Interviewer: How does a nanobody grip a surface where charged, polar and greasy side chains lie side by side? Our target is the alpha-aminoadipate–LysW ligase LysX from Nitrososphaerota.

Target sequence: MHSTAALEGLGVKVINCLNTGIFAGNKLFTHMLLKKAGVPTPDATVAFSKDSALQALDTQGYPKIIKPTVGSWGRLISKLNDKDSAEGIIESRENMYPIYQVHYLEEFVKRPPRDIRAIMVGDKIVAAIYRNSEHWKTNMALGGVAEPCKVTQEMEEMCIKAKKAVQGDIVGVDLMESEEKGLVVHEVNNTTEYKNTVRVCEVDIPSLMLDYALKIDK

Starting nanobody: QVQLVESGGGVVQAGGSLRLSCAASGSLGDDYLAAWYRQAPGNVRRLVAAILSDDGFTNYEDSVRGRFTISRDNAENTVSLQMNSLKPEDTAIYYCNVLISDPRTGDATISWGQGTQVTVSS

Predicted complex (target, then binder):
């Protein structure tokens, strides 16, 4: 985020285009684009009312993850475990600003207590880490432990498709190791945190990003 | 489960003020949505005001906007509703509600208080 904002503030061409910001900043759009590109991703249903959200949950079952389509990272992303709590949670969210009135319901992915962050610069994964955490949300601020992740051909092919689906040049791709589906793309970040990845993988990501930006600005 | 206890209700003259307080039995953490609801006799329970935990986003029912202020106090584990310029139509049982997202498990829980009566006399 800060690197992109700094480049814009200096009058440098924006690396990730406006479409990337719109597409990656909205979970519905990202999900649709990933599905269209044939990128494995957790199943999701979008509901535009409490009643339709509850019908989807009744049909699809629990647990389910409810997310805002845009907005603050990690805030009010919740696991719905049963109908009674889900009804109250959905109702509470509908009492907030209109963006919380669109209910993005995502399958709960059974996975190891970790996820994968891959940093894409152009068509290459320049570094990848496991983010190990006992916390349901694998946010590194909550005490997660970063370890190097070996980049496989499958992972790189999947990340290239995901990056292209959002028209990105430099993105972070979050992946999960689904027990049911294998490797799935969970999120594509147009503004990505890479400090832990630089430290753990010993790759000069900022320089690679700058080199790429200077190359395409020509 | 977090227990919620409302206080501050009572009888007040029209034009007066009251401050409702909702005390939580334990920490609310840093990812929660708190709200006040009210229920007048013969009516359904309706939202009055809501506040998000970490950036202070608020929402108000139109009829209370500008008169009521929802706030939170991190040190006290409390959520408050300052009610100014009270009108007879504000007479209701007021309920505190908190939705908490557990950062460890992802589980969401909702807690309700038992309610506190506010009566605004003409």
């Amino acid at each position: 985020m800060h690197s992109t904002a700094a480049l814009e503030g200096l009058g440098v061409k924006v690396i990730n285009c406006l479409n990337t910001g719109i597409f990656a900043g909205n979970k519905l759009f990202t999900h649709m684009l990933l599905k269209k590109a044939g990128v494995p991703t957790p199943d999701a249903t979008v509901a535009f009312s409490k009643d339709s959200a509850l019908q989807a949950l009744d049909t699809q079952g629990y647990p389910k993850i409810i997310k805002p389509t845009v907005g603050s990272w990690g805030r009010l992303i919740s696991k719905l475990n049963d109908k009674d709590s889900a009804e109250g949670i959905i109702e509470s969210r509908e009492n907030m600003y209109p963006i919380y009135q669109v209910h993005y319901l995502e399958e709960f992915v059974k996975r190891p207590p970790r996820d994968i962050r891959a940093i894409m610069v152009g068509d290459k994964i320049v570094a990848a880490i496991y983010r190990n955490s006992e916390h349901w949300k694998t946010n590194m601020a909550l005490g997660g432990v970063a370890e190097p992740c070996k980049v496989t051909q499958e992972m790189e092919e999947m990340c290239i498709k995901a990056k292209k689906a959002v028209q990105g040049d430099i993105v972070g791709v979050d992946l999960m190791e689904s027990e049911e589906k294998g490797l799935v793309v969970h999120e594509v970040n147009n503004t990505t945190e890479y400090k832990n990845t630089v430290r753990v993988c010993e790759v000069d990501i900022p320089s690679l990003m700058l080199d790429y930006a200077l190359k395409i600005d020509k | 489960q977090v227990q919620l206890v409302e206080s501050g209700g009572g009888v007040v003259q029209a034009g007066g003020s009251l401050r409702l307080s909702c005390a939580a039995s334990g920490s609310l953490g840093d990812d929660y949505l708190a709200a006040w609801y009210r229920q007048a006799p013969g009516n359904v329970r309706r939202l009055v005001a809501a506040i998000l935990s970490d950036d202070g986003f608020t929402n108000y029912e139109d009829s209370v906007r500008g008169r009521f202020t929802i706030s939170r106090d991190n040190a006290e584990n409390t959520v408050s509703l300052q009610m100014n310029s009270l009108k007879p139509e504000d007479t209701a049982i007021y309920y505190c509600n908190v939705l908490i997202s557990d950062p460890r498990t992802g589980d969401a829980t909702i807690s309700w208080g038992q309610g506190t009566q506010v009566t605004v006399s003409s």

Designer: It has to suit each patch while paying for the water it displaces. The structures and outcomes here all come from computation rather than measurement. Numbering is sequential along each chain, not by an antibody scheme. Each step mutates the template, the best design so far.

Interviewer: Is P103A/A108K, in the binder's CDR3, harmful or helpful?

Designer: Harmful, by prediction. It removes a rigid proline and adds a positive charge, but neither design has a reliable docking position, so contacts cannot explain the loss.

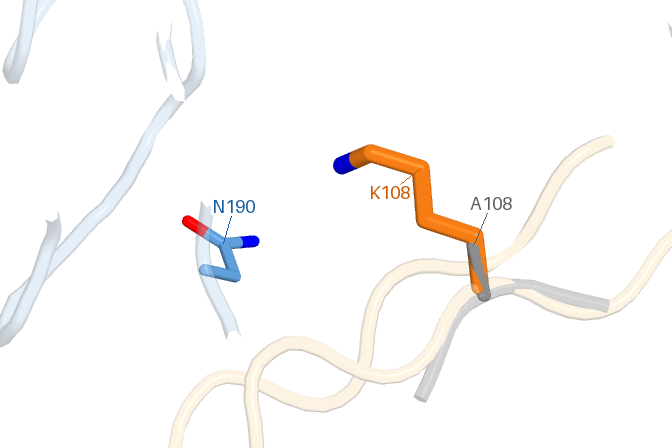
A108K near target Asn190, with the old binder overlaid on the new pose; in close-ups, old side chains are gray, new ones orange and target residues blue. Dashes in these pictures mark polar contacts in a single prediction; the text goes by what most predictions agree on, which may be fewer bonds.

Interviewer: Is binding lower or higher after L52Q/S101R?

Designer: Lower, as modelled. CDR2 gains an amide and CDR3 a long cation, yet placement remains uncertain and the cause unclear. The starting design stays the template.

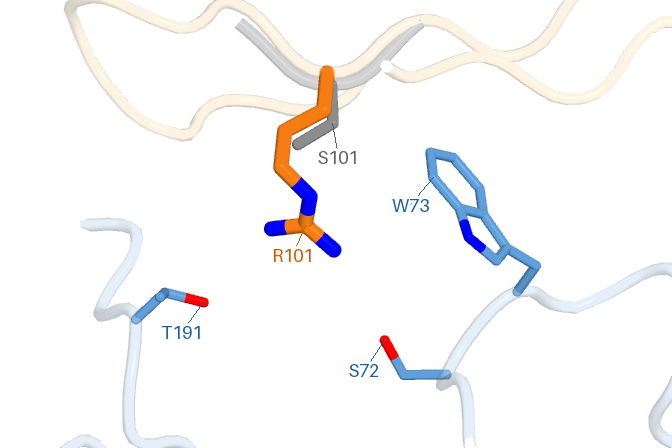
S101R near target Ser72, Trp73 and Thr191, with the old binder overlaid on the new pose.

Interviewer: Could S101N weaken the interaction?

Designer: Unlikely; it is predicted to strengthen it. A credible pose emerges, with binder Asn101 hydrogen-bonding to target Ser78 and the backbone of Ile77. The amide probably reaches partners that serine is too short for. This becomes the template.

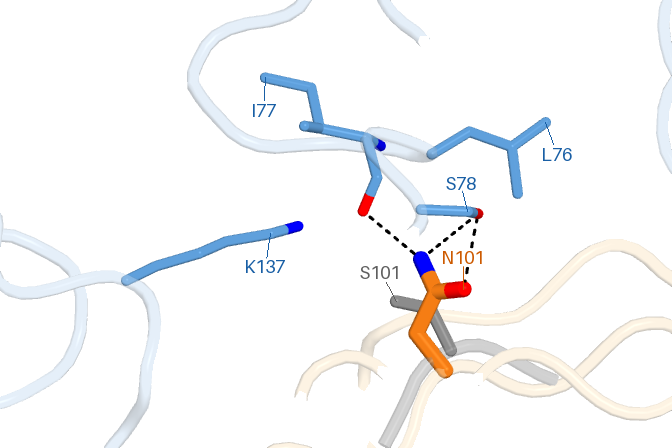
S101N with target Leu76, Ile77, Ser78 and Lys137.

Interviewer: Would N97D/P103M outcompete the template?

Designer: No, it is predicted to lose badly. In the template, binder Asn97 grazes target Ser92, while Pro103 rests against target His135 and pairs backbones with Trp136. The variant has no dependable pose. Either the new charge or a looser CDR3 could be responsible.

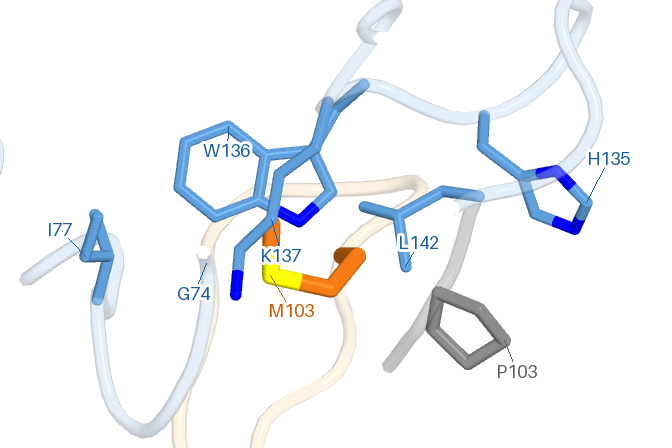
P103M overlaid on the earlier pose, near target His135, Trp136 and Lys137.

Interviewer: Might G106Y/I110V bind more poorly?

Designer: No, the prediction is better binding. Binder Tyr106 keeps glycine's backbone hydrogen bond to target Lys79 and adds packing against Ile65, Ile77, Ser78 and Lys79. Val110 covers target Gly88 and Ile89, as isoleucine does. Elsewhere, binder Asn97 gains a hydrogen bond to target Ser92, and Asp31 gives up a salt bridge with target Lys137 and lies against Arg75. The ring filling vacant space is the likelier benefit, though it is not isolated. Both mutations carry forward.

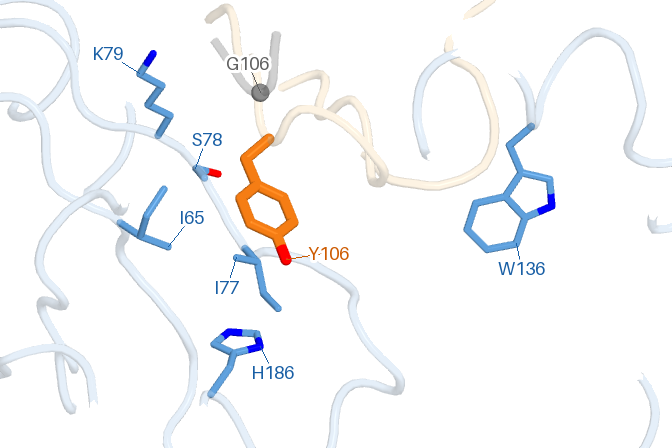
G106Y with target Ile65, Ile77, Ser78 and Lys79.

Interviewer: Briefly, what is the expected effect of N59D/R104E?

Designer: Greatly diminished binding. Binder Asn59 hydrogen-bonds to the backbone of target Asn95, and Arg104 lies against target Trp136; with two acids there, no convincing pose remains. Aspartate lacks asparagine's donor group and glutamate suits an aromatic face poorly, so either may contribute.

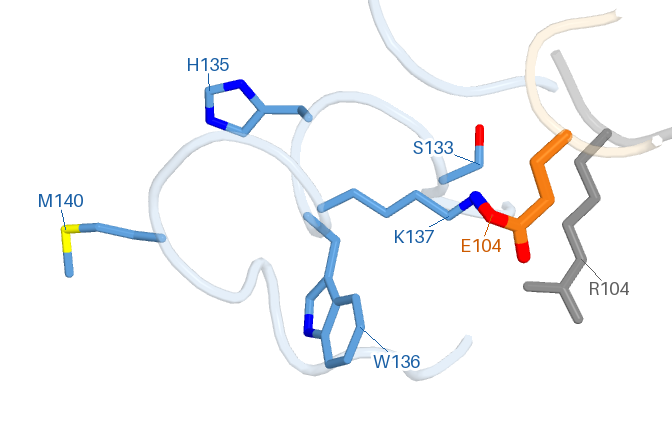
R104E near target His135, Trp136 and Lys137.

Interviewer: Does L52D/P103R harm or help the complex?

Designer: It is predicted to help. Binder Leu52 packs against target Leu76 and Met96; Asp52 keeps Met96, forms a salt bridge with Arg75, and both touches and hydrogen-bonds to Tyr97. Pro103 only brushes target Gly74, whereas Arg103 lies along Arg75 and hydrogen-bonds to the Trp73 backbone. Binder Asp31 also gains a salt bridge to that arginine. The two acids plausibly offset the neighbouring positive charges. The pair shares the credit and enters the template.

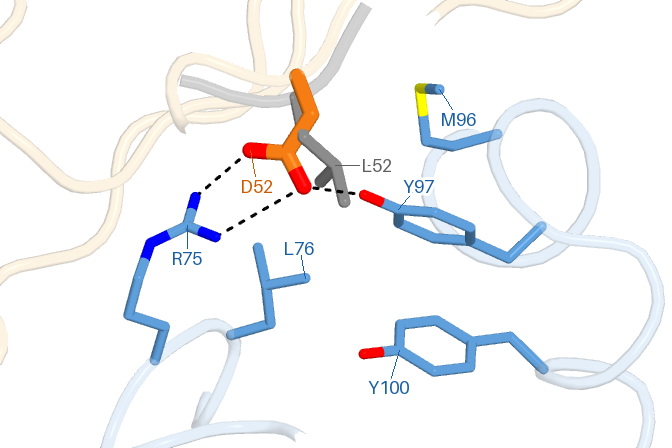
L52D with target Arg75, Leu76, Met96 and Tyr97.

Interviewer: Is binding higher or lower with D31N/F57R?

Designer: Predicted lower. In CDR1, Asp31 has its salt bridge and a hydrogen bond to the backbone of target Leu76; Asn31 hardly reaches either partner. In CDR2, Phe57's packing on target Tyr97 gives way to a backbone hydrogen bond. Binder Arg103 now sits close to target Arg75 with one acid fewer nearby, which suggests repulsion.

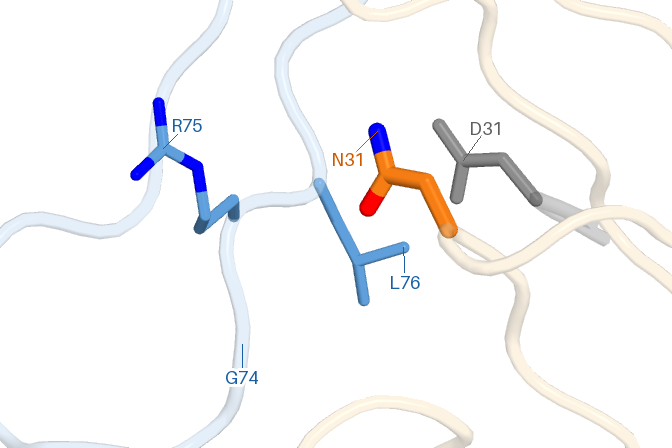
D31N with target Gly74, Arg75 and Leu76.

Interviewer: Could D31S/D52T weaken the interaction?

Designer: Yes, severely, in the prediction. Binder Ser31 only skims target Arg75 and Leu76, and Thr52 only skims Met96. Both salt bridges go, as does the hydrogen bond to target Tyr97. Small hydroxyl groups apparently cannot replace these carboxylates.

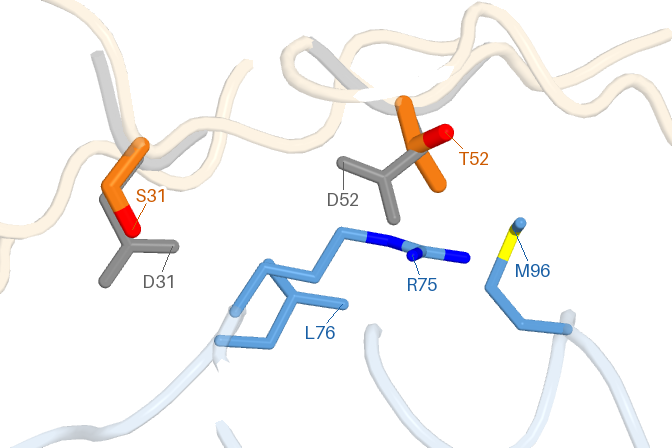
D52T and D31S near target Arg75, Leu76 and Met96, with the old binder overlaid on the new pose.

Interviewer: Would D31N/S53G beat the template?

Designer: No, it would plausibly lose, going by the model. Binder Asn31 hydrogen-bonds to target Arg75 and the backbones of Gly74 and Leu76, but cannot form a salt bridge. Gly53 loses serine's hydrogen bond to Arg75, and binder Arg103 again faces that like charge. Neutral hydrogen bonds seem not to cover the losses.

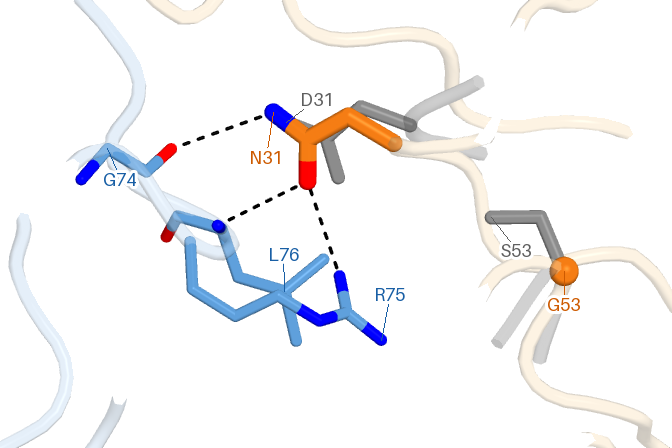
D31N and S53G with target Gly74, Arg75 and Leu76.

Interviewer: Might D31N/N101T bind less well?

Designer: Yes, poorer binding is expected. Binder Asn31 again finds the target backbone without the salt bridge, and Thr101 exchanges the hydrogen bond to target Ser78 for packing on Leu76. Like serine, threonine may be too short, but the two mutations cannot be separated.

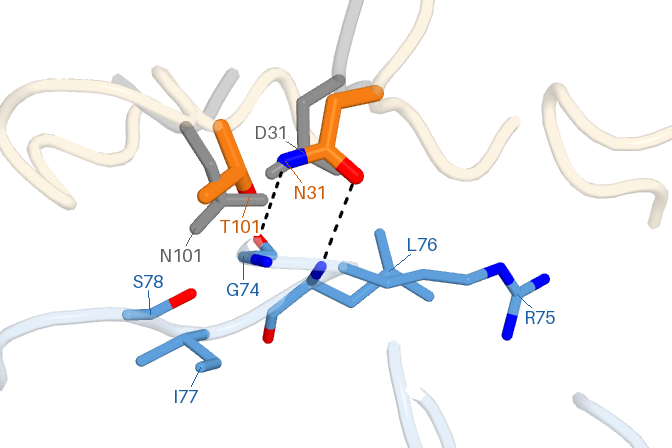
D31N and N101T with target Arg75, Leu76 and Ser78.

Interviewer: In short, what should D54Q/T58I do to binding?

Designer: Essentially nothing, by prediction, so the template stands. Binder Gln54 leans on target Arg75, which aspartate only grazes, and position 58 shifts its faint contact from target Met96 to Tyr97. Binder Phe57 packs more widely while Asp31 loses its salt bridge, so gains and losses may cancel.

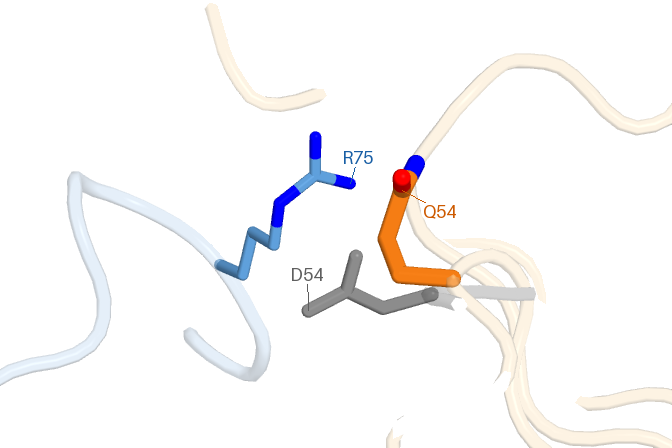
D54Q with target Arg75.

Interviewer: Is A50R/R103L helpful or harmful?

Designer: Very harmful, as computed, leaving no trustworthy pose. Binder Ala50 sits against target Met96, where arginine may be too bulky and polar. Leucine at 103 lacks arginine's side-chain donors for the target's Trp73 backbone. Either could be the cause.

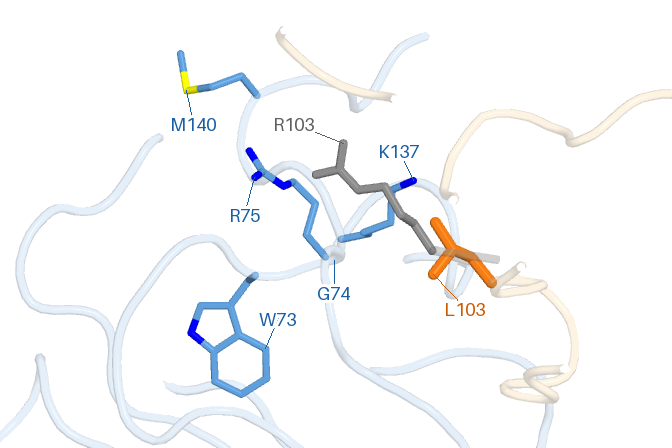
R103L near target Trp73, Gly74 and Arg75.

Interviewer: Does binding fall or rise after F57G/N101K?

Designer: It is predicted to fall sharply, and the docking becomes uncertain. Glycine removes the binder's ring from target Tyr97, while lysine replaces the amide bonded to target Ser78 and may bring unwelcome charge near Arg75.

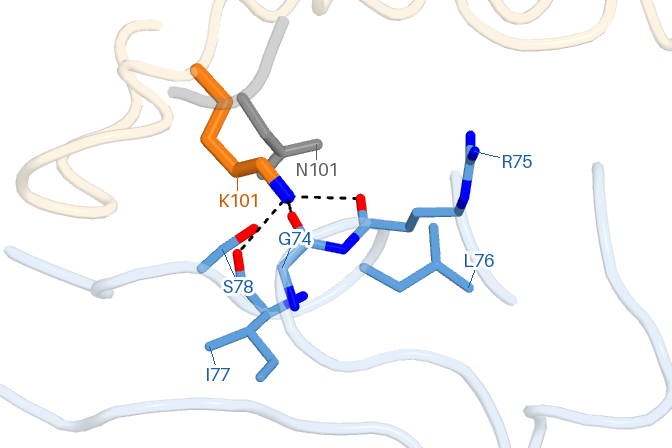
N101K near target Arg75, Ile77 and Ser78.

Interviewer: Could D31P/D54S weaken binding?

Designer: Yes, the model says it likely does. Binder Pro31 keeps only the packing on target Leu76, and Ser54's slight contact moves from target Arg75 to Gly74. Binder Asp52 and Ser53 also lose their bonds to Arg75, and Arg103 its bond to Trp73. Removing two acids and stiffening CDR1 may unsettle the whole network.

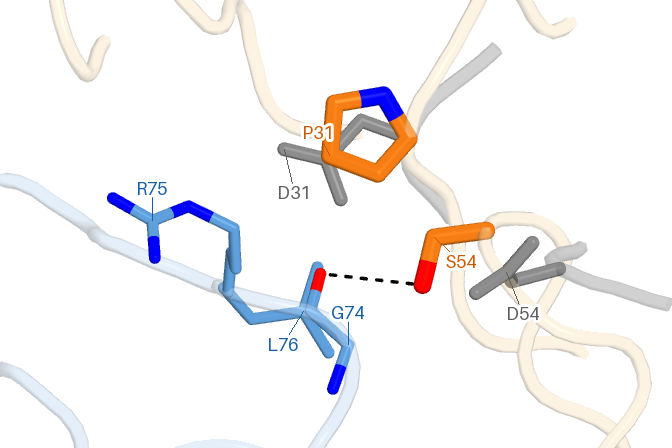
D31P and D54S with target Gly74, Arg75 and Leu76.

Interviewer: Would S53G alone outcompete the template?

Designer: Plausibly not; they are predicted to be evenly matched, and the template stays. The hydrogen bond to target Arg75 disappears, while binder Asp54 settles against Arg75 and Phe57 against target Met96. That points to D31N as the main cost in D31N/S53G.

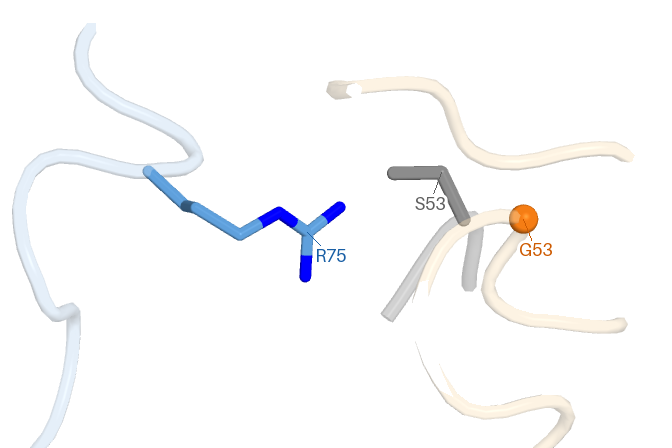
S53G with target Arg75.

Interviewer: Which design is best overall?

Designer: The one carrying L52D/S101N/P103R/G106Y/I110V. Its predicted binding is far better than the start's, with moderate confidence in the interface.

Final sequence: QVQLVESGGGVVQAGGSLRLSCAASGSLGDDYLAAWYRQAPGNVRRLVAAIDSDDGFTNYEDSVRGRFTISRDNAENTVSLQMNSLKPEDTAIYYCNVLINDRRTYDATVSWGQGTQVTVSS

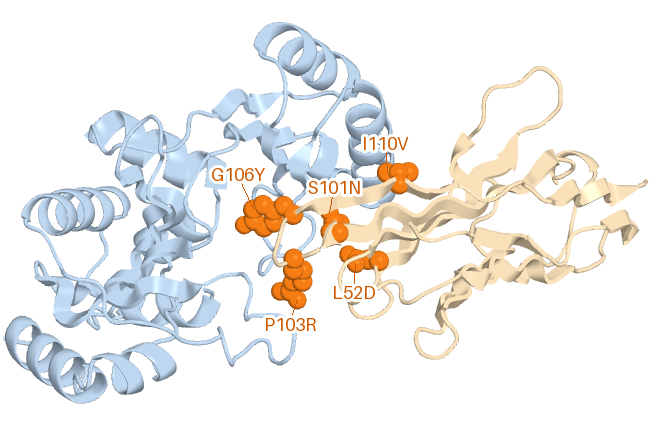
The final complex, with the target pale blue, the binder pale orange and side chains that differ from the start as orange spheres.

Interviewer: What does this target want from a binder?

Designer: The predictions favor acids at binder positions 31 and 52 around target Arg75, with Arg103 reaching the Trp73 backbone. Along the target's strand, they favor an amide at binder 101 for Ser78, the one gain traced to a single mutation, and an aromatic ring at 106 over Ile65 and Ile77.

On the target's helix and adjoining loop, the favored design sets binder Leu99, Ala108 and Val110 against Ile89, Leu33 and Ala50 against Met96, and Phe57 against Tyr97. Binder Tyr37 and Asn59 hydrogen-bond to target Asn95, and Asn97 to target Ser92. Binder positions 53, 54 and 58 look more forgiving.

The predictions argue against stripping the acids at binder 31 and 52, placing long cations at 50 or 101, removing the ring at 57, or adding acids at 59, 97 or 104. Those warnings come from paired mutations, so blame on any one position remains an inference.